# Nanobody edits at a loop and helix site of a YceI family protein

A phenylalanine on a target loop marks this site, meeting the nanobody's framework while CDR2 and CDR3 cover nearby loops and helices. The target is a YceI family protein from Solirubrobacterales, possibly one domain of it. All structures here are models, and every effect on binding is a computed estimate that no experiment has checked.

Target sequence: MSQNFGPDNASLTIRTGRTGGAAKAGHDLVIEVESWQATLDPEAQPALTLTADARSLRVLDGHGGIKSLSEGDKTDIKKTIDKEVLKGCDIEFRSSDVQETPGGLSVRGELTLNGKQSPVTFDLATAEGGRVHGSATVTQSAFGMKPYSALFGALKVADDVEVAIDTKAG

Starting nanobody: QVQLVETGGGLVQPGGSLKLSCAASGSISSINVTGWYRQAPGKQRELVATMFSTGYVYSEDSVKGRFTISRDNAKNTVYLQMNSLKPEDTAVYYCNAGGLYGHSPDYWGQGTQVTVSS

Here is the predicted structure of the unmutated complex.
Amino acid sequence: MSQNFGPDNASLTIRTGRTGGAAKAGHDLVIEVESWQATLDPEAQPALTLTADARSLRVLDGHGGIKSLSEGDKTDIKKTIDKEVLKGCDIEFRSSDVQETPGGLSVRGELTLNGKQSPVTFDLATAEGGRVHGSATVTQSAFGMKPYSALFGALKVADDVEVAIDTKAG
Amino acid sequence: QVQLVETGGGLVQPGGSLKLSCAASGSISSINVTGWYRQAPGKQRELVATMFSTGYVYSEDSVKGRFTISRDNAKNTVYLQMNSLKPEDTAVYYCNAGGLYGHSPDYWGQGTQVTVSS
């Protein structure tokens, strides 16, 4: 049967890391995607699709750093994401192969990001009531993106970011 | 608008010391990151040392232990004490004050020449 997911019944989050000699001063970020939709229909081709609004990211929290992430910092990060990192690009995933596993589904497909396409493979754990959760690693350089850097390269966002989907408790 | 002016550069022999000063025309106490950068002839500008608003300091490995960044908020001045100078430290040294996350104001001085030569 077809299932639809979006902000009303699930969360879509991005977790970033940091690298570089000054990494202690930066933050690992937790970012929520506020406008997105996904459809899972095992009888359809593609069986799983997702689209997201690149300008709908909101910084929830930051971990680490030499001080707490301020509301002003979150505003600056949001502007940087919108103007320098994503720039309102189309974000779409379309599965090419979805197979049942003991714990749920194994998914292979193509992610469109920054005007480029690259394969992504991940697992979805499934449970009763249409509940799902899973995560995928998205490598920024695979899409021609350069991870954001500060302090002339001494502080960088890690190239790999984690993207997770989780249904909300019902 | 904040203006930054560097002073204290000059000619010094290897092993010598210099203290650079960066005077700001306004308060820099609320600016997240202040620091020193350098550019040698024919090379790209590089980070030397930074001080964060909390007092945390980061220095590049090539100067760690030899250079010390400090600041005096009452005078709106950032300093770089340079000891055990080497010919490879020869460069124009620039002061910077700005934010970490992109869209904060970003101010640069015009630079001061440091030459280490026997």

Numbering is sequential along each chain, without an antibody scheme. That phenylalanine, Phe152, initially lies against binder Tyr37, Arg45 and Trp108. Each step edits the current lead, at first the starting nanobody, and is compared with it.

## The CDR2 aromatics and the CDR3 loop

Step 1, F52I+Y56R+S104A, gives a predicted loss. In the current lead, CDR2 residues Phe52 and Tyr56 both cover target Ala25 and Ile66, with Tyr56 also reaching Lys24, while CDR3 Ser104 hydrogen-bonds to target Asp76. The edits remove two rings and a hydroxyl and bring positive charge near a lysine. Any of these could matter, and the variant cannot be placed reliably on the target.

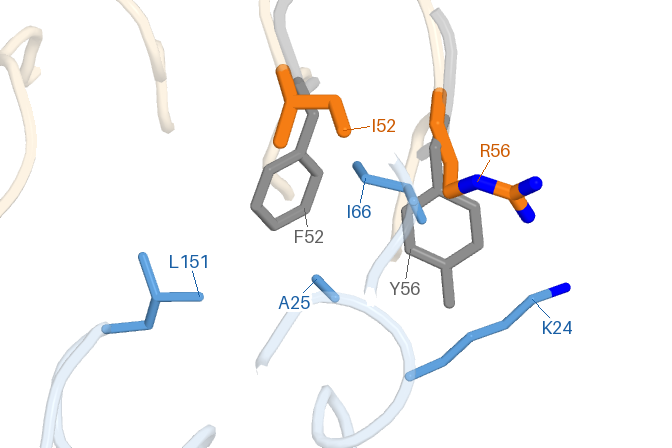
F52I+Y56R, laid onto the earlier design's pose, near target Lys24, Ala25, Ile66 and Leu151, with old side chains gray, new ones orange and target residues blue. Each close-up shows one of several predicted models, with close polar atoms joined by dashes; the text goes by what most predictions agree on, which may be fewer bonds.

Step 2, F52L+Y56V+G102A, brings a large predicted loss. Leucine and valine keep CDR2 hydrophobic but offer less surface to target Ala25 and Ile66. Alanine adds a methyl at CDR3 Gly102, whose backbone hydrogen-bonds to target Tyr148. The modeled binding mode is uncertain, and the three effects cannot be separated.

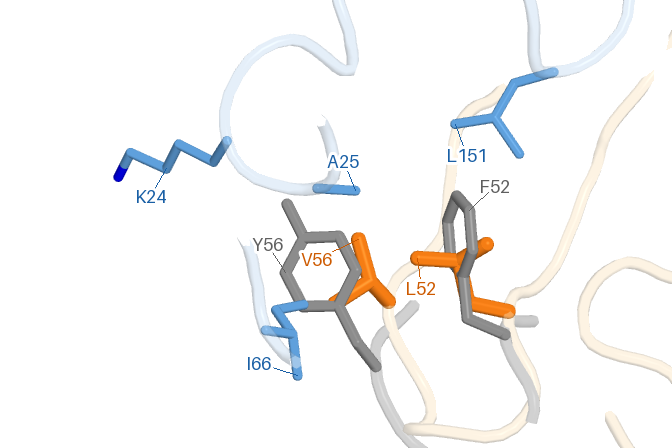
F52L+Y56V beside target Lys24, Ala25, Ile66 and Leu151.

With N32W+S53W+L100V, step 3 shows a large predicted loss. CDR1 Asn32 and CDR2 Ser53 only graze target Lys67, and Asn32 also Asp73, whereas CDR3 Leu100 nestles against target Leu151 and Leu155. No dependable complex emerges. Two tryptophans may crowd the polar rim, or the shorter valine may fall short of the leucines.

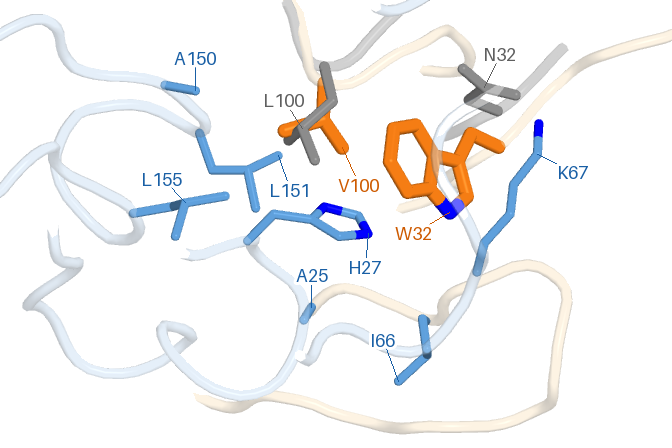
L100V+N32W among target residues including Lys67, Leu151 and Leu155.

F52N+Y56W+Y101F, step 4, produces a large predicted loss. CDR3 Tyr101 lies along target Leu69, Asp73 and Ile77, hydrogen-bonding to His27 and, through its backbone, to Thr80. Phenylalanine lacks its hydroxyl, while CDR2 receives a polar residue and a bulkier ring beside target Ile66. With the variant's placement unresolved, the hydroxyl cannot be singled out.

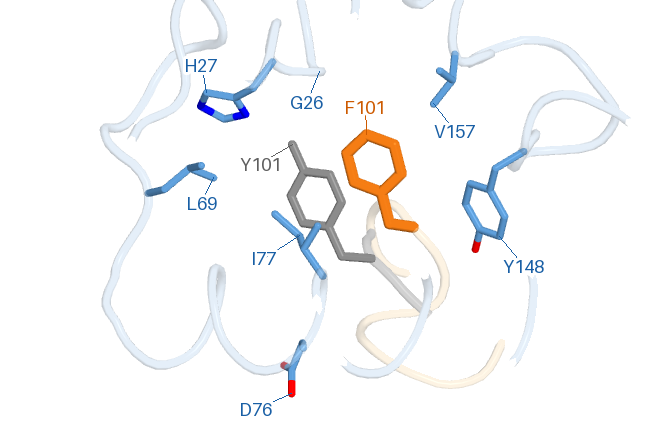
Y101F with target residues including His27, Leu69, Asp76 and Ile77.

Step 5 combines Y58S+L100T+H103W, for a large predicted loss. CDR2 Tyr58 spans target Gly21, Ala22 and Ala154, small residues that let a flat ring approach closely. Serine gives up that coverage, threonine puts a hydroxyl near the target's leucine pair, and tryptophan enlarges CDR3 position 103 beside helical Lys79 and Thr80. The model is too uncertain to show which matters.

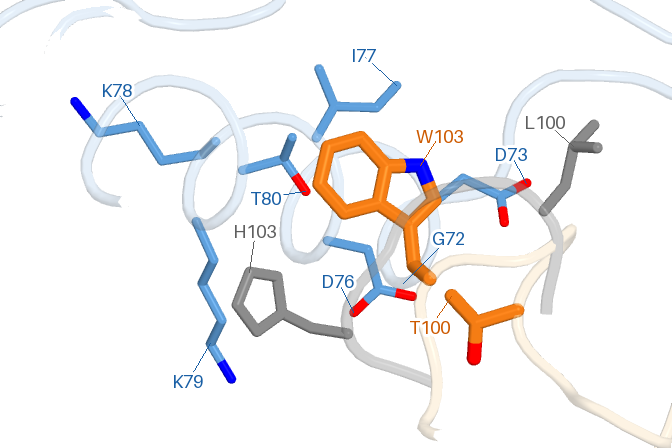
H103W+L100T, laid onto the earlier design's pose, near target Asp76, Lys79 and Thr80.

In step 6, Y56P alone causes a predicted loss. The tyrosine's contacts with target Lys24, Ala25 and Ile66 have no trustworthy counterpart in the variant. Proline restricts the backbone and lacks an amide hydrogen, so distortion of CDR2 is as plausible a cause as the missing aromatic ring.

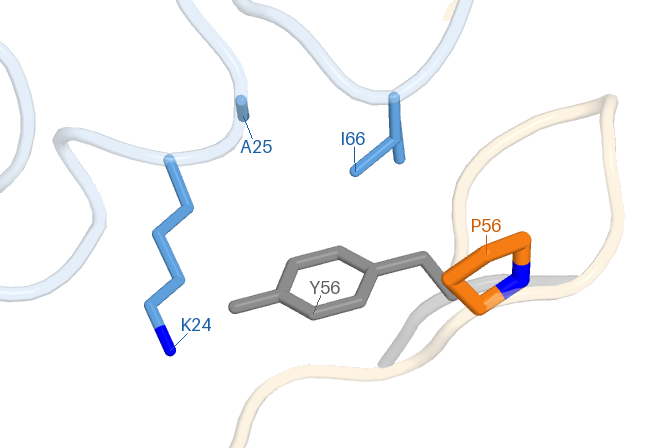
Y56P next to target Lys24, Ala25 and Ile66.

## CDR3 along the target helix

Step 7, G102L, yields a predicted gain and becomes the current lead. Like glycine, Leu102 hydrogen-bonds through its backbone to target Tyr148, but it adds a side chain against helical Asp76 and Lys79. The carbon atoms of these charged residues probably provide a useful packing surface. Binder Tyr101 and His103 gain hydrogen bonds to Tyr148, and Val33 reaches target Leu151. In exchange, His103 leaves Lys79 and Ser104 loses its bond to Asp76.

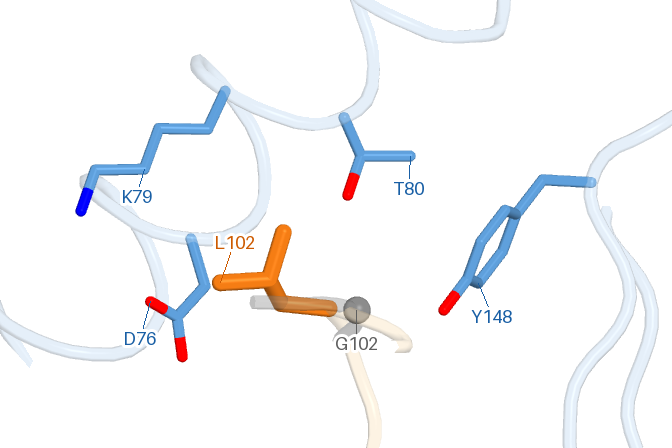
G102L beside target Asp76, Lys79, Thr80 and Tyr148.

A large predicted loss follows F52M+Y101S+L102N in step 8. Serine cannot reproduce Tyr101's reach across target Leu69, Asp73 and Ile77, and asparagine makes position 102 polar. Flexible methionine replaces Phe52, which by now also touches target Leu151. Reduced nonpolar packing is a reasonable inference, though no credible bound arrangement confirms it.

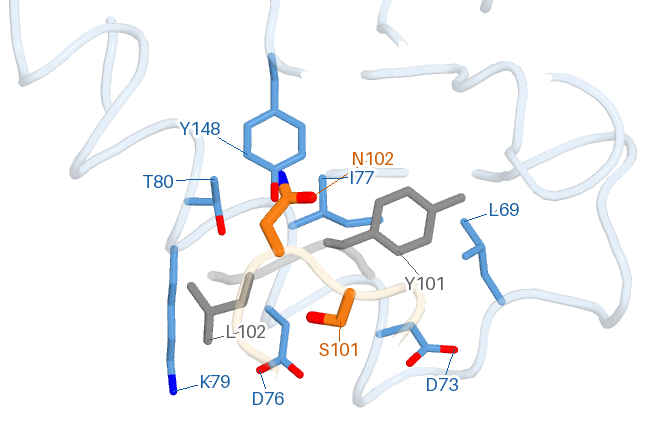
Y101S+L102N near target Leu69, Asp76, Ile77, Lys79 and Tyr148.

## CDR1 and the target's leucine pair

The single edit of step 9, V33K, leads to a large predicted loss. CDR1 Val33 rests against target Leu151, whereas the lysine variant has no well-defined position on the target. A long, charged side chain probably fits poorly at this compact hydrophobic contact.

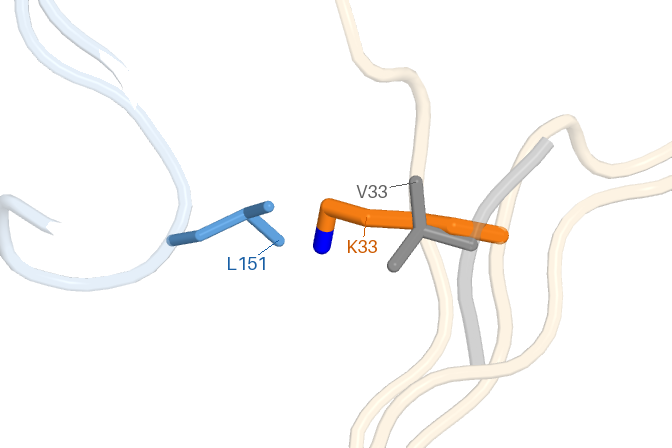
V33K beside target Leu151.

For step 10, N32S+T54V+L100A, the outcome is a large predicted loss. Binder Asn32 only brushes target Asp73, and CDR2 Thr54 contacts Ile66 and Lys67. Alanine could keep Leu100's backbone hydrogen bond to target Tyr148 but hardly its packing with Leu151 and Leu155. That makes L100A a likely contributor, although it is not isolated and the modeled complex is doubtful.

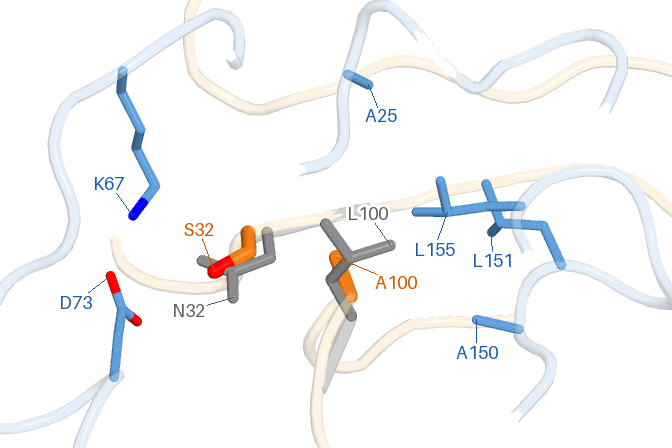
L100A+N32S with target residues including Asp73, Leu151 and Leu155.

## Charged residues around the site

Step 11, H103R, leaves predicted binding essentially unchanged and is not retained. CDR3 His103 hydrogen-bonds to target Glu84, Tyr148 and the backbone of Ser149. Arginine forms a salt bridge with Glu84 and keeps the Ser149 bond, but only rests against Tyr148. Binder Tyr101 and Leu102 also lose their backbone bonds to Tyr148, and Phe52 leaves target Ile66. These changes may offset the new charge pair.

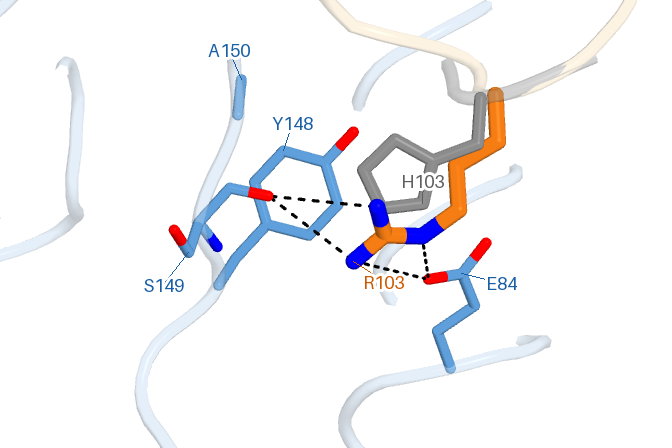
H103R near target Glu84, Tyr148, Ser149 and Ala150.

F52I+Y56L+L102R results in a large predicted loss at step 12. Both CDR2 rings over target Ala25 and Ile66 again become aliphatic. Arginine at 102 might pair with target Asp76, but it would also approach the like charge of Lys79. Its actual contacts remain unknown because the variant does not dock convincingly.

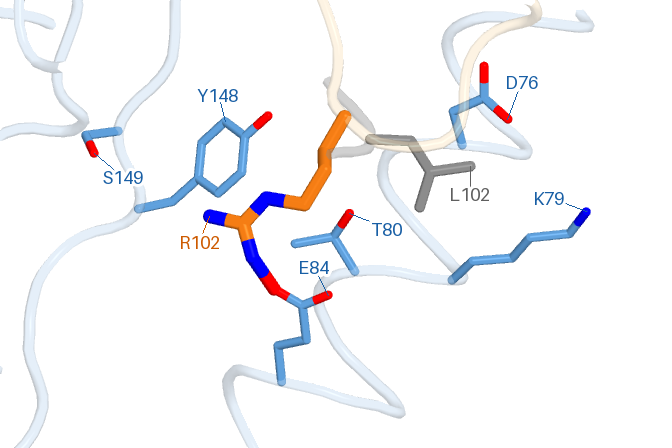
L102R among target residues including Asp76, Lys79, Thr80 and Glu84.

Step 13, S53E+G98Q+H103R, delivers a predicted gain, and all three edits enter the current lead. Glu53 turns a marginal contact with target Lys67 into a salt bridge. CDR3 Gln98 reaches target Leu151 where glycine had no steady contact, and Arg103 pairs with Glu84. The binder loses the contacts of Phe52 with Ile66 and Leu100 with Leu151, plus Tyr101's backbone bond to Tyr148. Since H103R alone is neutral, the gain probably depends on one or both of its companions.

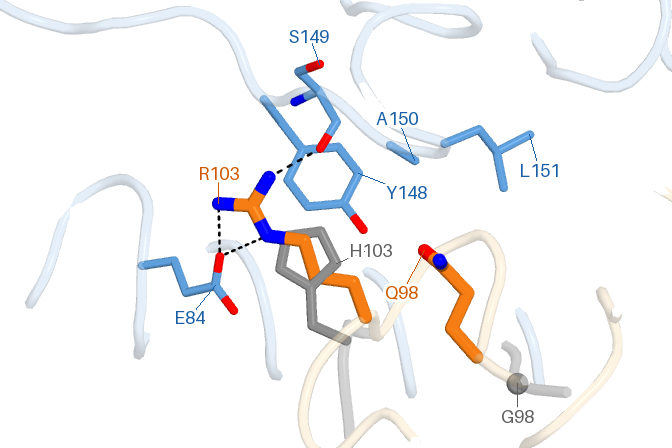
H103R+G98Q near target Glu84, Tyr148, Ser149 and Leu151.

## The surfaces around target Leu151 and Ile66

Step 14 introduces V33Y+T50Y+L100F, with a large predicted loss. Binder Val33 touches target Leu151, CDR2 Thr50 lies just within reach of it, and Leu100 meets Leu155. Three aromatic rings may overfill this small patch despite their hydrophobic character. The model offers no secure placement to test that reading.

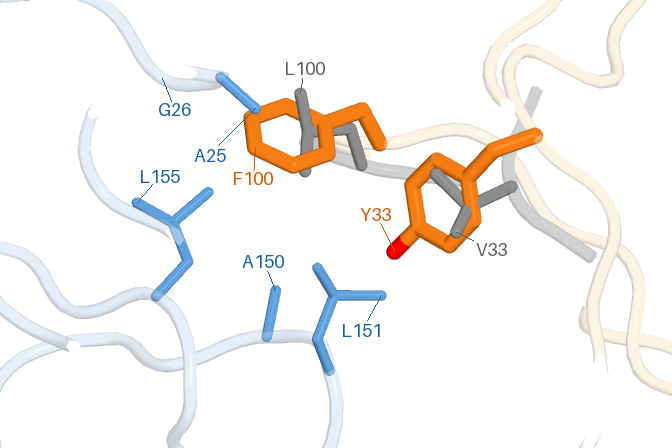
L100F+V33Y near target Ala25, Ala150, Leu151 and Leu155.

In step 15, T54G+Y56D+G99N gives a predicted gain and takes over as the current lead. Gly54 retains little of threonine's contact with target Ile66 and Lys67. Asp56 gives up target Lys24 but keeps Ala25 and Ile66, adds Gly65 and hydrogen-bonds to the Ile66 backbone, so a ring is dispensable in this setting. CDR3 Asn99 hydrogen-bonds to target Asp76, where glycine had no stable partner.

Elsewhere, binder Leu100 regains Leu151, and Tyr101 and Arg103 pack more closely with Asp76 and Glu84, respectively. Val33 leaves Leu151, and Tyr101 loses its bonds to target His27. The new hydrogen bonds may outweigh these costs, but no edit can be credited individually.

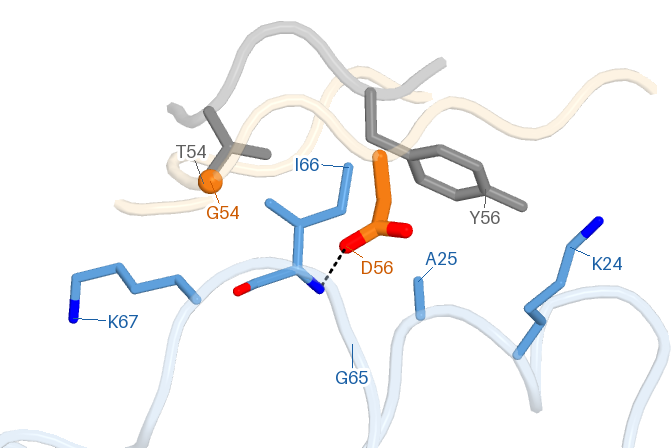
Y56D+T54G beside target Lys24, Ala25, Gly65, Ile66 and Lys67.

## The assembled interface

The best design overall carries S53E+T54G+Y56D+G98Q+G99N+G102L+H103R. It shows a large predicted gain over the starting nanobody, and its interface is modeled with confidence.

Final nanobody: QVQLVETGGGLVQPGGSLKLSCAASGSISSINVTGWYRQAPGKQRELVATMFEGGDVYSEDSVKGRFTISRDNAKNTVYLQMNSLKPEDTAVYYCNAQNLYLRSPDYWGQGTQVTVSS

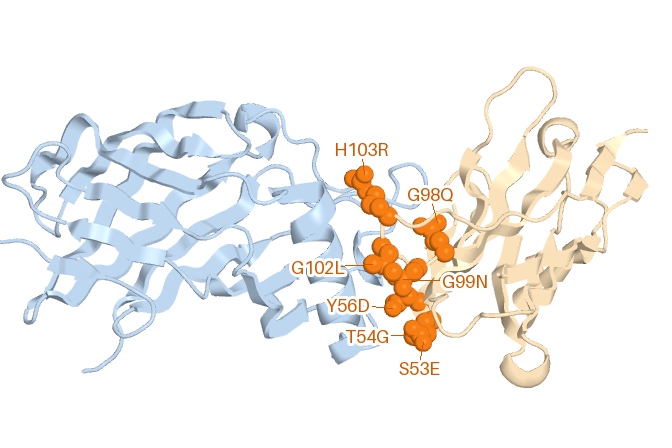
The whole final complex, with the target pale blue, the binder pale orange and side chains that differ from the start as orange spheres.

## What the predictions favor at this site

The predictions favor nonpolar cover for the target's loop residues. Binder Tyr37 and Trp108 meet Phe152, Leu47 and Phe52 meet Leu151, Leu100 bridges Leu151 and Leu155, and Tyr58 covers Gly21, Ala22 and Ala154. Along the helix, they favor an aromatic Tyr101 across Leu69, Asp73, Asp76 and Ile77, with the aliphatic Leu102 against Asp76 and Lys79. Every variant replacing Phe52, Tyr58, Leu100 or Tyr101 is a predicted loss, though always alongside other edits.

Around this core, the models favor polar side chains with specific target partners: Asp56 at the Ile66 backbone, Asn99 at Asp76, Glu53 near Lys67 and Arg103 near Glu84. The last two are salt bridges when introduced but appear only as close contacts in the final model, and the Arg103 bridge alone brings no predicted gain.

The clearest edits to avoid are lysine at binder position 33 and proline at 56. Combinations that crowd aromatic rings around target Leu151, or shrink the side chains at binder positions 100 and 101, are also disfavored.